Biochemist: The target is a transcriptional regulator, or possibly one domain of it, and the binder is a nanobody.

Target sequence: MMNKAIKKAIKIAGSQKKLADLCGVKQPTVWRWLHGGGITFRYLKSIVESSGGEIKPHELNKDFENLTKFLKQN

Starting nanobody: EVQLVESGGGLVQPGGSLTLSCAASGFTFSSANMAWYRQAPGKKRELVAGIDTDGNTDYMDSVKGRFTISRDNAKNSVYLQMNSLRAEDTAVYYCAAGLDSNDDETYWGQGTLVTVSS

Co-folded model of the target and the binder:
């Protein structure tokens, strides 16, 4: 039960510790994200940026995808 | 060969306390991230608590304030202090070790059963 987008982010960063450093958290938090823990909205930007844009916000949080679709209805 | 041996499981009343221990061998313990997982019957295994090589910790929301993970590098051991136990905490608890290189190198113990029942 691993979050595929977080697994990809870890691979791009090089390790769980490296991703944690880029996001301003500690490794156990990244380990929890990987195993299905909630990802606080404030961290989506830093995770996306750590990937150089290869990971999109909707890949990390389905609720964000739904909100984005709602906002773009204009 | 990596070995993780859990102990300390048992039957405990709701509101009670229990300390789990995990003895590690076969790797450089001080360089490994350690965690406790649990799996209740019919449910997916879930990460309960983690502790990195620097002693930083994180917990699943439902156990925050009740469980404390700690490590003793001199004894190659990791512990889970469980307080204010609830029936929902009933599960097999697994010690896990992760090397810092990637997410695919997780080693598991055999598990120790914790039953919370009146």
């Amino acid at each position: 039960m691993m979050n595929k987008a977080i697994k990809k982010a870890i691979k791009i960063a090089g390790s769980q510790k490296k991703l944690a450093d880029l996001c301003g958290v500690k490794q156990p938090t990244v380990w929890r994200w990987l195993h299905g823990g909630g990802i606080t909205f404030r961290y989506l930007k830093s995770i996306v940026e750590s990937s150089g844009g290869e990971i999109k916000p909707h890949e990390l949080n389905k609720d964000f995808e739904n909100l984005t679709k709602f906002l773009k209805q204009n | 060969e990596v070995q993780l041996v859990e102990s300390g499981g048992g039957l405990v009343q709701p509101g009670g306390s229990l300390t789990l221990s995990c003895a590690a061998s076969g790797f450089t313990f001080s360089s490994a991230n350690m965690a406790w997982y649990r799996q209740a019957p019919g449910k997916k295994r879930e990460l309960v608590a983690g502790i990195d090589t620097d002693g930083n910790t994180d917990y699943m929301d439902s156990v925050k304030g009740r469980f404390t993970i700690s490590r003793d590098n001199a004894k190659n051991s990791v512990y889970l202090q469980m307080n204010s136990l609830r029936a929902e905490d009933t599960a097999v608890y697994y010690c896990a070790a992760g090397l810092d290189s990637n997410d695919d190198e997780t080693y598991w113990g055999q598990g120790t059963l914790v039953t919370v029942s009146s």

Where do they meet?

Structural biologist: At a mostly helical patch running from target Lys26 to His35. Nanobody Asn33, Ala35, Tyr37 and Leu47 gather around target Trp31, while CDR2 faces target Lys26, Pro28, Thr29 and Arg32. Numbering is sequential along each chain, not an antibody scheme. All the structures and binding changes here are computational predictions rather than observations.

Biochemist: What happens when nanobody Thr57 goes to Ala?

Structural biologist: This CDR2 threonine only grazes target Pro28. The mutant underperforms the starting design in silico, so the start remains our baseline, the best design so far. No reliable pose emerges, which so faint a contact doesn't explain.

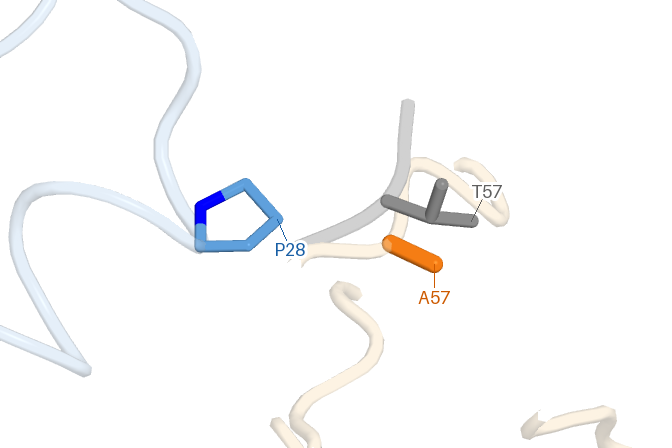
Thr57 to Ala near target Pro28, with the old side chain gray, the new one orange and target residues blue. Here and below, any dashes link polar atoms that lie close in one sampled model; the discussion ignores those that don't recur across predictions.

Biochemist: And Gly50 to Ala, also in CDR2?

Structural biologist: Gly50 hardly reaches target Pro28. Alanine outperforms it in silico and enters the baseline. The added methyl rests against target Pro28 and Trp31, probably filling a small hydrophobic gap, and nanobody Asn56 gains contact with that proline too.

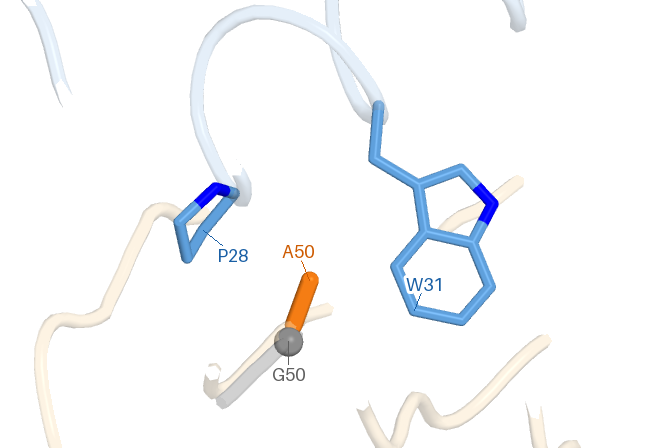
Gly50 to Ala, with target Pro28 and Trp31.

Biochemist: What about Ala50 to Ile?

Structural biologist: Ala50 lies against those two target rings. Isoleucine underperforms by a wide margin in silico and cannot be placed with confidence. The gap is presumably too small for a branched side chain, so alanine stays.

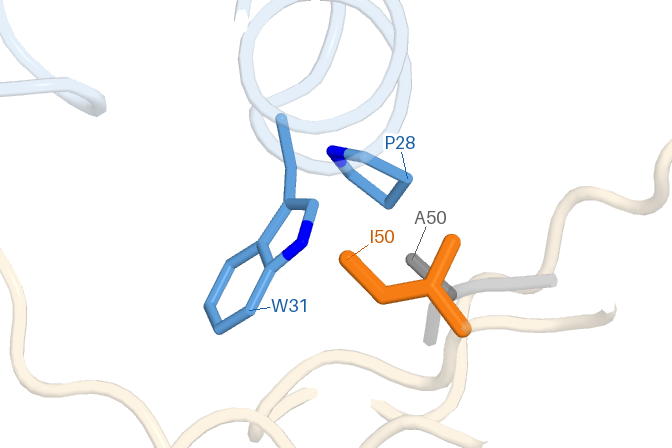
Ala50 to Ile, with target Pro28 and Trp31.

Biochemist: How does Ser101 to Asn fare in CDR3?

Structural biologist: Ser101 has no lasting contact with the target. The mutant roughly matches the baseline in silico and isn't kept. Asparagine reaches target Ser15, but that touch apparently adds little.

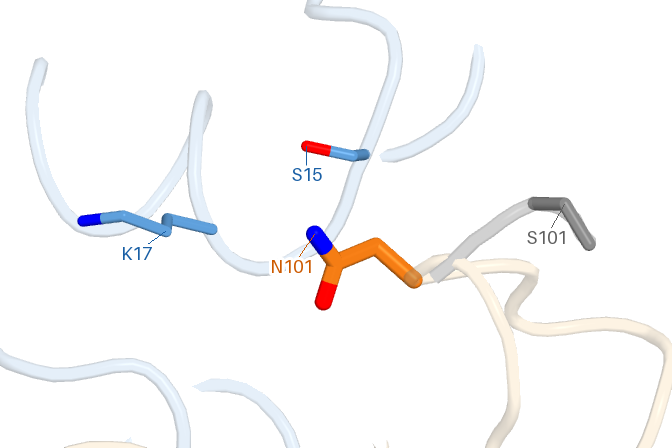
Ser101 to Asn near target Ser15 and Lys17, with the old binder laid onto the new pose.

Biochemist: And Asp58 to Ser?

Structural biologist: In the baseline, Asp58 sits against target Pro28, hydrogen-bonds to Thr29 and forms a salt bridge with Arg32. Serine underperforms in silico and is dropped. It yields no dependable pose; being shorter and neutral, it probably cannot replace that polar network.

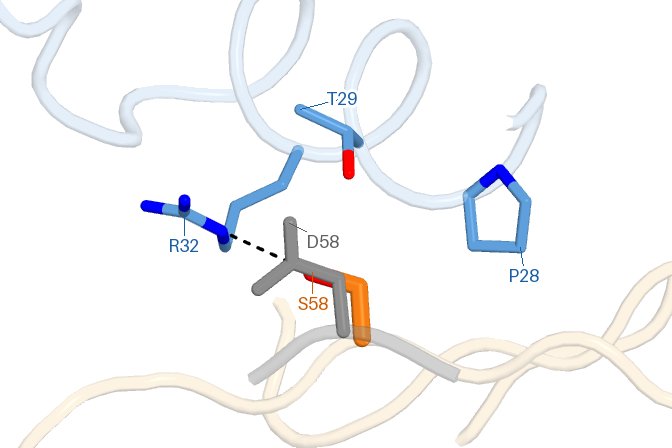
Asp58 to Ser, with target Pro28, Thr29 and Arg32.

Biochemist: The next round pairs Asn33 to Ile with Tyr59 to Lys. What happens?

Structural biologist: Asn33, in CDR1, contacts target Gln27 and Trp31, while Tyr59, in CDR2, brushes target Arg32. The pair underperforms in silico, and neither is kept. Ile33 retains its neighbours and adds target Pro28, while Lys59 has no stable partner. An added contact needn't improve a design, though either mutation could be responsible here.

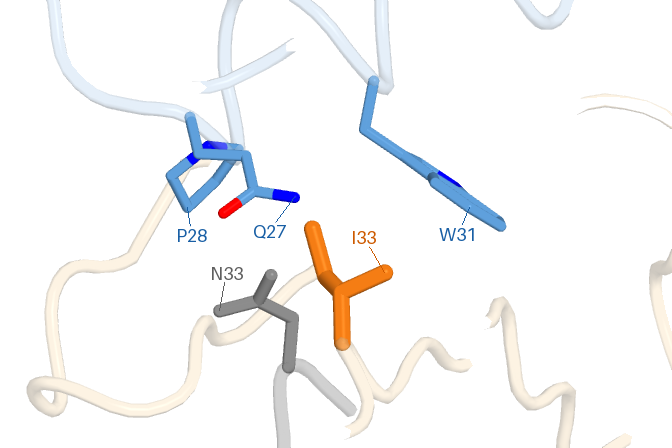
Asn33 to Ile, with target Gln27, Pro28 and Trp31.

Biochemist: What about Asp52 to Tyr together with Tyr59 to Val?

Structural biologist: Asp52, in CDR2, leans on target Pro28, and Tyr59 has its light touch on target Arg32. In silico this variant greatly underperforms the baseline, which stands. No convincing pose is found. Tyrosine may crowd the proline, but the two effects can't be separated.

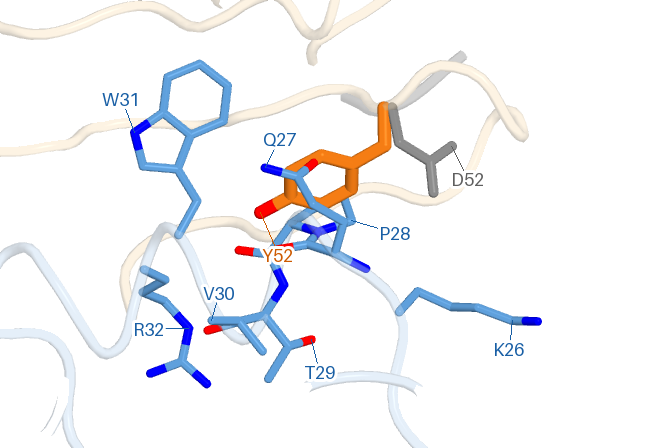
Asp52 to Tyr beside target Lys26 through Arg32, with the variant laid onto the earlier design's pose.

Biochemist: And Asp52 to Leu with Asp58 to Asn?

Structural biologist: Both aspartates touch target Pro28, and Asp58 also bonds to target Thr29 and Arg32. The combination underperforms severely in silico and is discarded, with no trustworthy pose. Removing negative charge near target Lys26 and Arg32 is a plausible cause, although neither mutation is isolated.

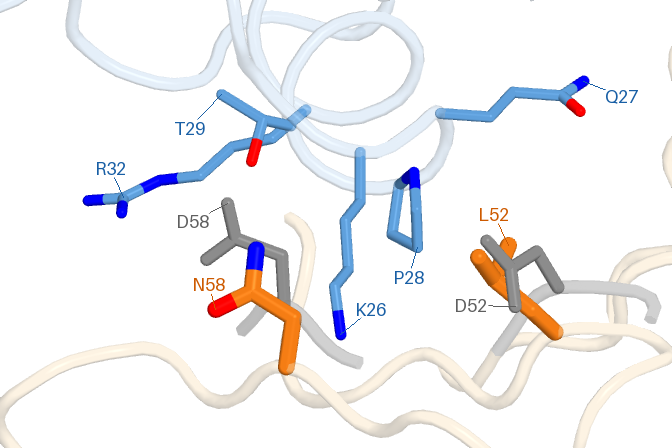
Asp52 to Leu and Asp58 to Asn, with target Lys26, Pro28, Thr29 and Arg32.

Biochemist: What does Gly98 to Gln do?

Structural biologist: This CDR3 glycine just skims target Trp31. The mutant outperforms the baseline in silico, so Gln98 is carried forward with Ala50. It lies along Trp31 and hydrogen-bonds to target Gln16, which also gains a bond from the backbone of nanobody Asp103. Glutamine seems to suit both neighbours, offering a carbon stem to the ring and an amide to Gln16.

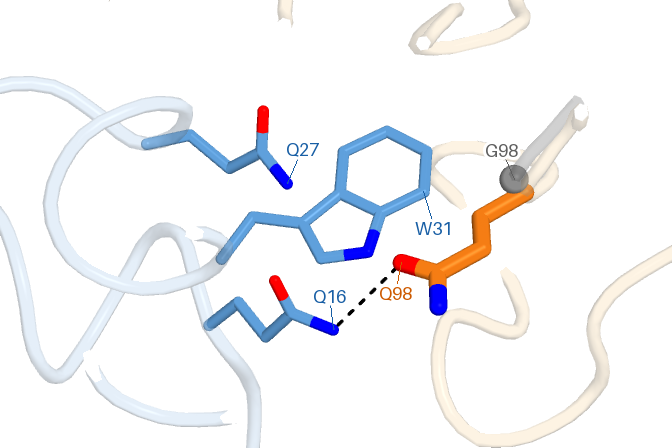
Gly98 to Gln, with target Gln16, Gln27 and Trp31.

Biochemist: And Asp52 to Asn, on its own?

Structural biologist: Asp52 still rests on target Pro28. Asparagine underperforms heavily in silico, giving no reliable pose, so aspartate stays. Their shapes are nearly identical, which points to charge, and every replacement tried here is neutral. Asp52 shows no salt bridge, however, so attraction to this basic patch is only an inference.

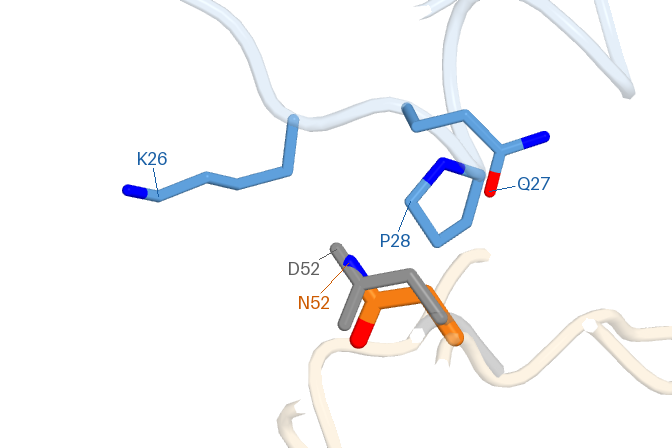
Asp52 to Asn, with target Lys26, Gln27 and Pro28.

Biochemist: How about Ala35 to Trp?

Structural biologist: Nanobody Ala35 sits directly against target Trp31. The mutant underperforms by a large margin in silico and is set aside. Its placement is uncertain, probably because there is no room for another indole ring.

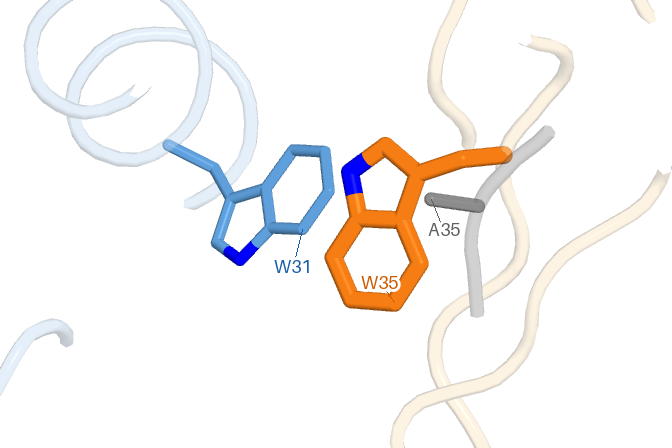
Ala35 to Trp, with target Trp31.

Biochemist: And Asn56 to Glu?

Structural biologist: Asn56, in CDR2, touches target Lys26 and Pro28. In silico, glutamate underperforms markedly and isn't retained. It stays beside Lys26 without forming a salt bridge, and loses Pro28. The longer, charged side chain may fit this spot poorly despite the nearby lysine.

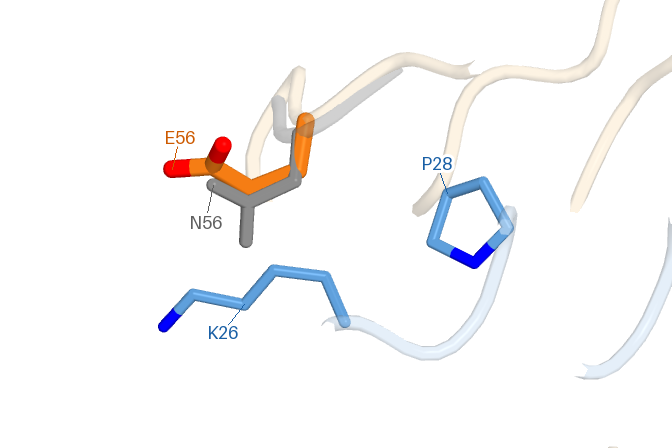
Asn56 to Glu, with target Lys26 and Pro28.

Biochemist: What of Ala50 to Gly combined with Asn56 to Asp?

Structural biologist: Ala50 contacts target Pro28 and Trp31, and Asn56 contacts target Lys26 and Pro28. This pair underperforms in silico, leaving the baseline unchanged. Gly50 scarcely meets Pro28, and Asp56 keeps only Lys26. Looser packing around the proline may be the cost, from either mutation or both.

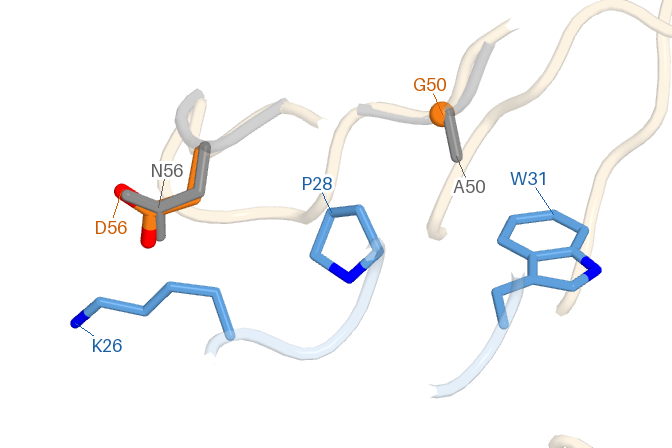
Ala50 to Gly and Asn56 to Asp, with target Lys26, Pro28 and Trp31.

Biochemist: And Gln98 to Met?

Structural biologist: Gln98 hydrogen-bonds to target Gln16 and lies on target Trp31. Methionine underperforms in silico, so glutamine remains. It touches both residues, but the hydrogen bond disappears, as does the one from nanobody Asp103's backbone. That suggests the polar tip matters beyond filling space.

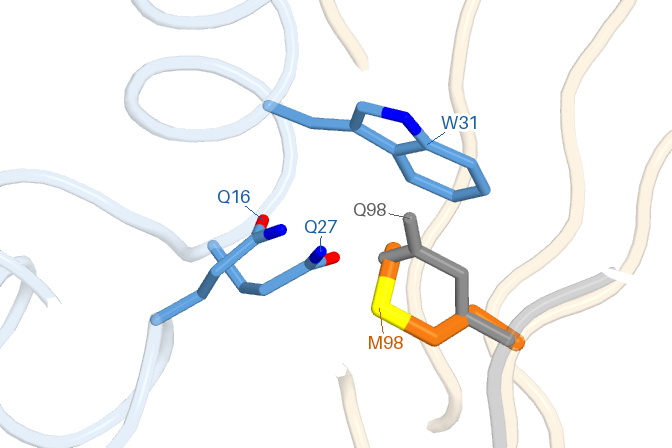
Gln98 to Met, with target Gln16, Gln27 and Trp31.

Biochemist: What about Ala50 to Gly alone?

Structural biologist: The alanine spans target Pro28 and Trp31. The reversion underperforms in silico and is dropped. Only a faint touch on Pro28 survives, supporting the idea that the methyl fills a gap.

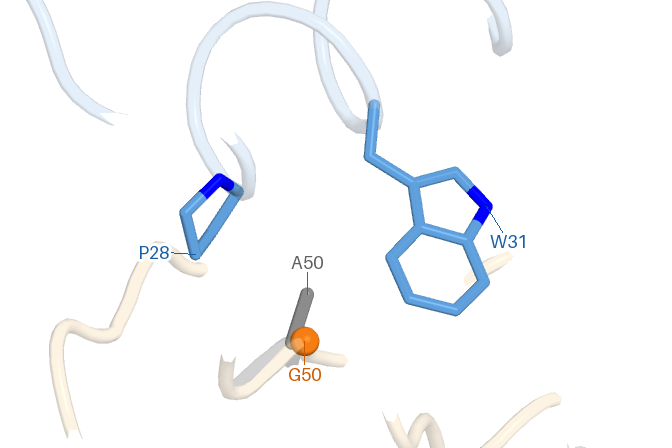
Ala50 to Gly, with target Pro28 and Trp31.

Biochemist: And the round with Thr57 to Tyr and Ser101 to Asn?

Structural biologist: Thr57 grazes target Pro28, and Ser101 has no consistent partner. Together the mutations outperform the baseline in silico, and both are kept. Tyr57 still only grazes Pro28, and Asn101 makes no lasting contact. Elsewhere, nanobody Met60 now meets target Arg32 and Gly37, while Asp103's backbone loses its bond to target Gln16. A small shift in seating might explain the gain. Asn101 alone made little difference on an earlier baseline, which hints at Tyr57 without isolating it.

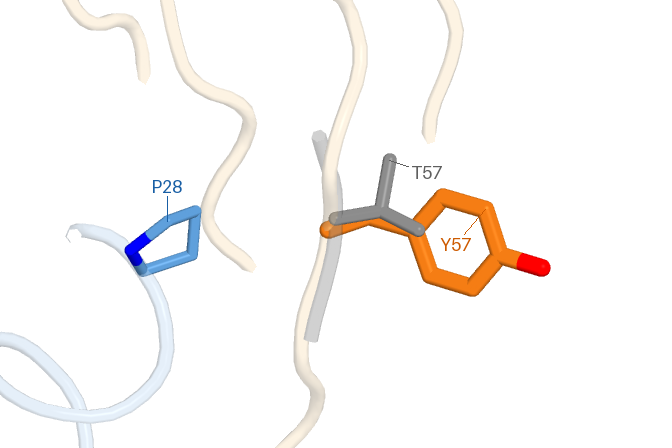
Thr57 to Tyr, with target Pro28.

Biochemist: Which design is best overall?

Structural biologist: That one, carrying Ala50, Tyr57, Gln98 and Asn101. It far outperforms the start in silico, and its predicted interface is moderately confident.

Final nanobody: EVQLVESGGGLVQPGGSLTLSCAASGFTFSSANMAWYRQAPGKKRELVAAIDTDGNYDYMDSVKGRFTISRDNAKNSVYLQMNSLRAEDTAVYYCAAQLDNNDDETYWGQGTLVTVSS

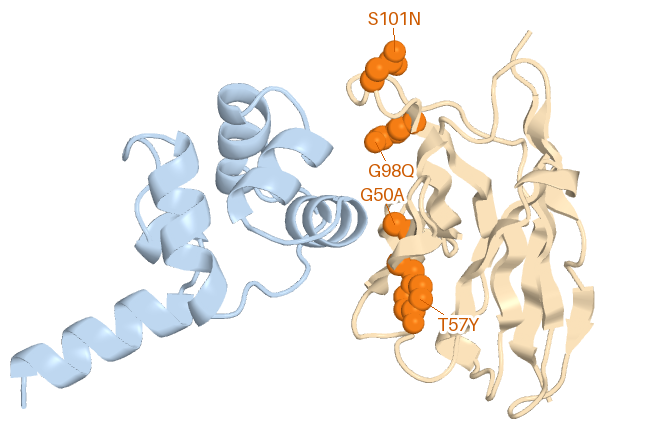
The final complex, with the target pale blue, the binder pale orange and side chains that differ from the start as orange spheres.

Biochemist: So what does this target want from a binder?

Structural biologist: The predictions favor a snug fit around target Pro28 and Trp31, with polar partners at the edges. On the nanobody, that means alanine at 35 and 50, aspartate at 52 and 58 facing the basic patch, asparagine at 56, and glutamine at 98 to reach target Gln16. Framework Tyr37 and Leu47 engage target Trp31 and His35, though neither is varied. Tyr57 and Asn101 are favored as a pair, for unclear reasons.

The predictions disfavor bulk at 35 or 50, glycine at 50, neutral replacements for either aspartate, glutamate at 56, alanine at 57, and losing the amide at 98.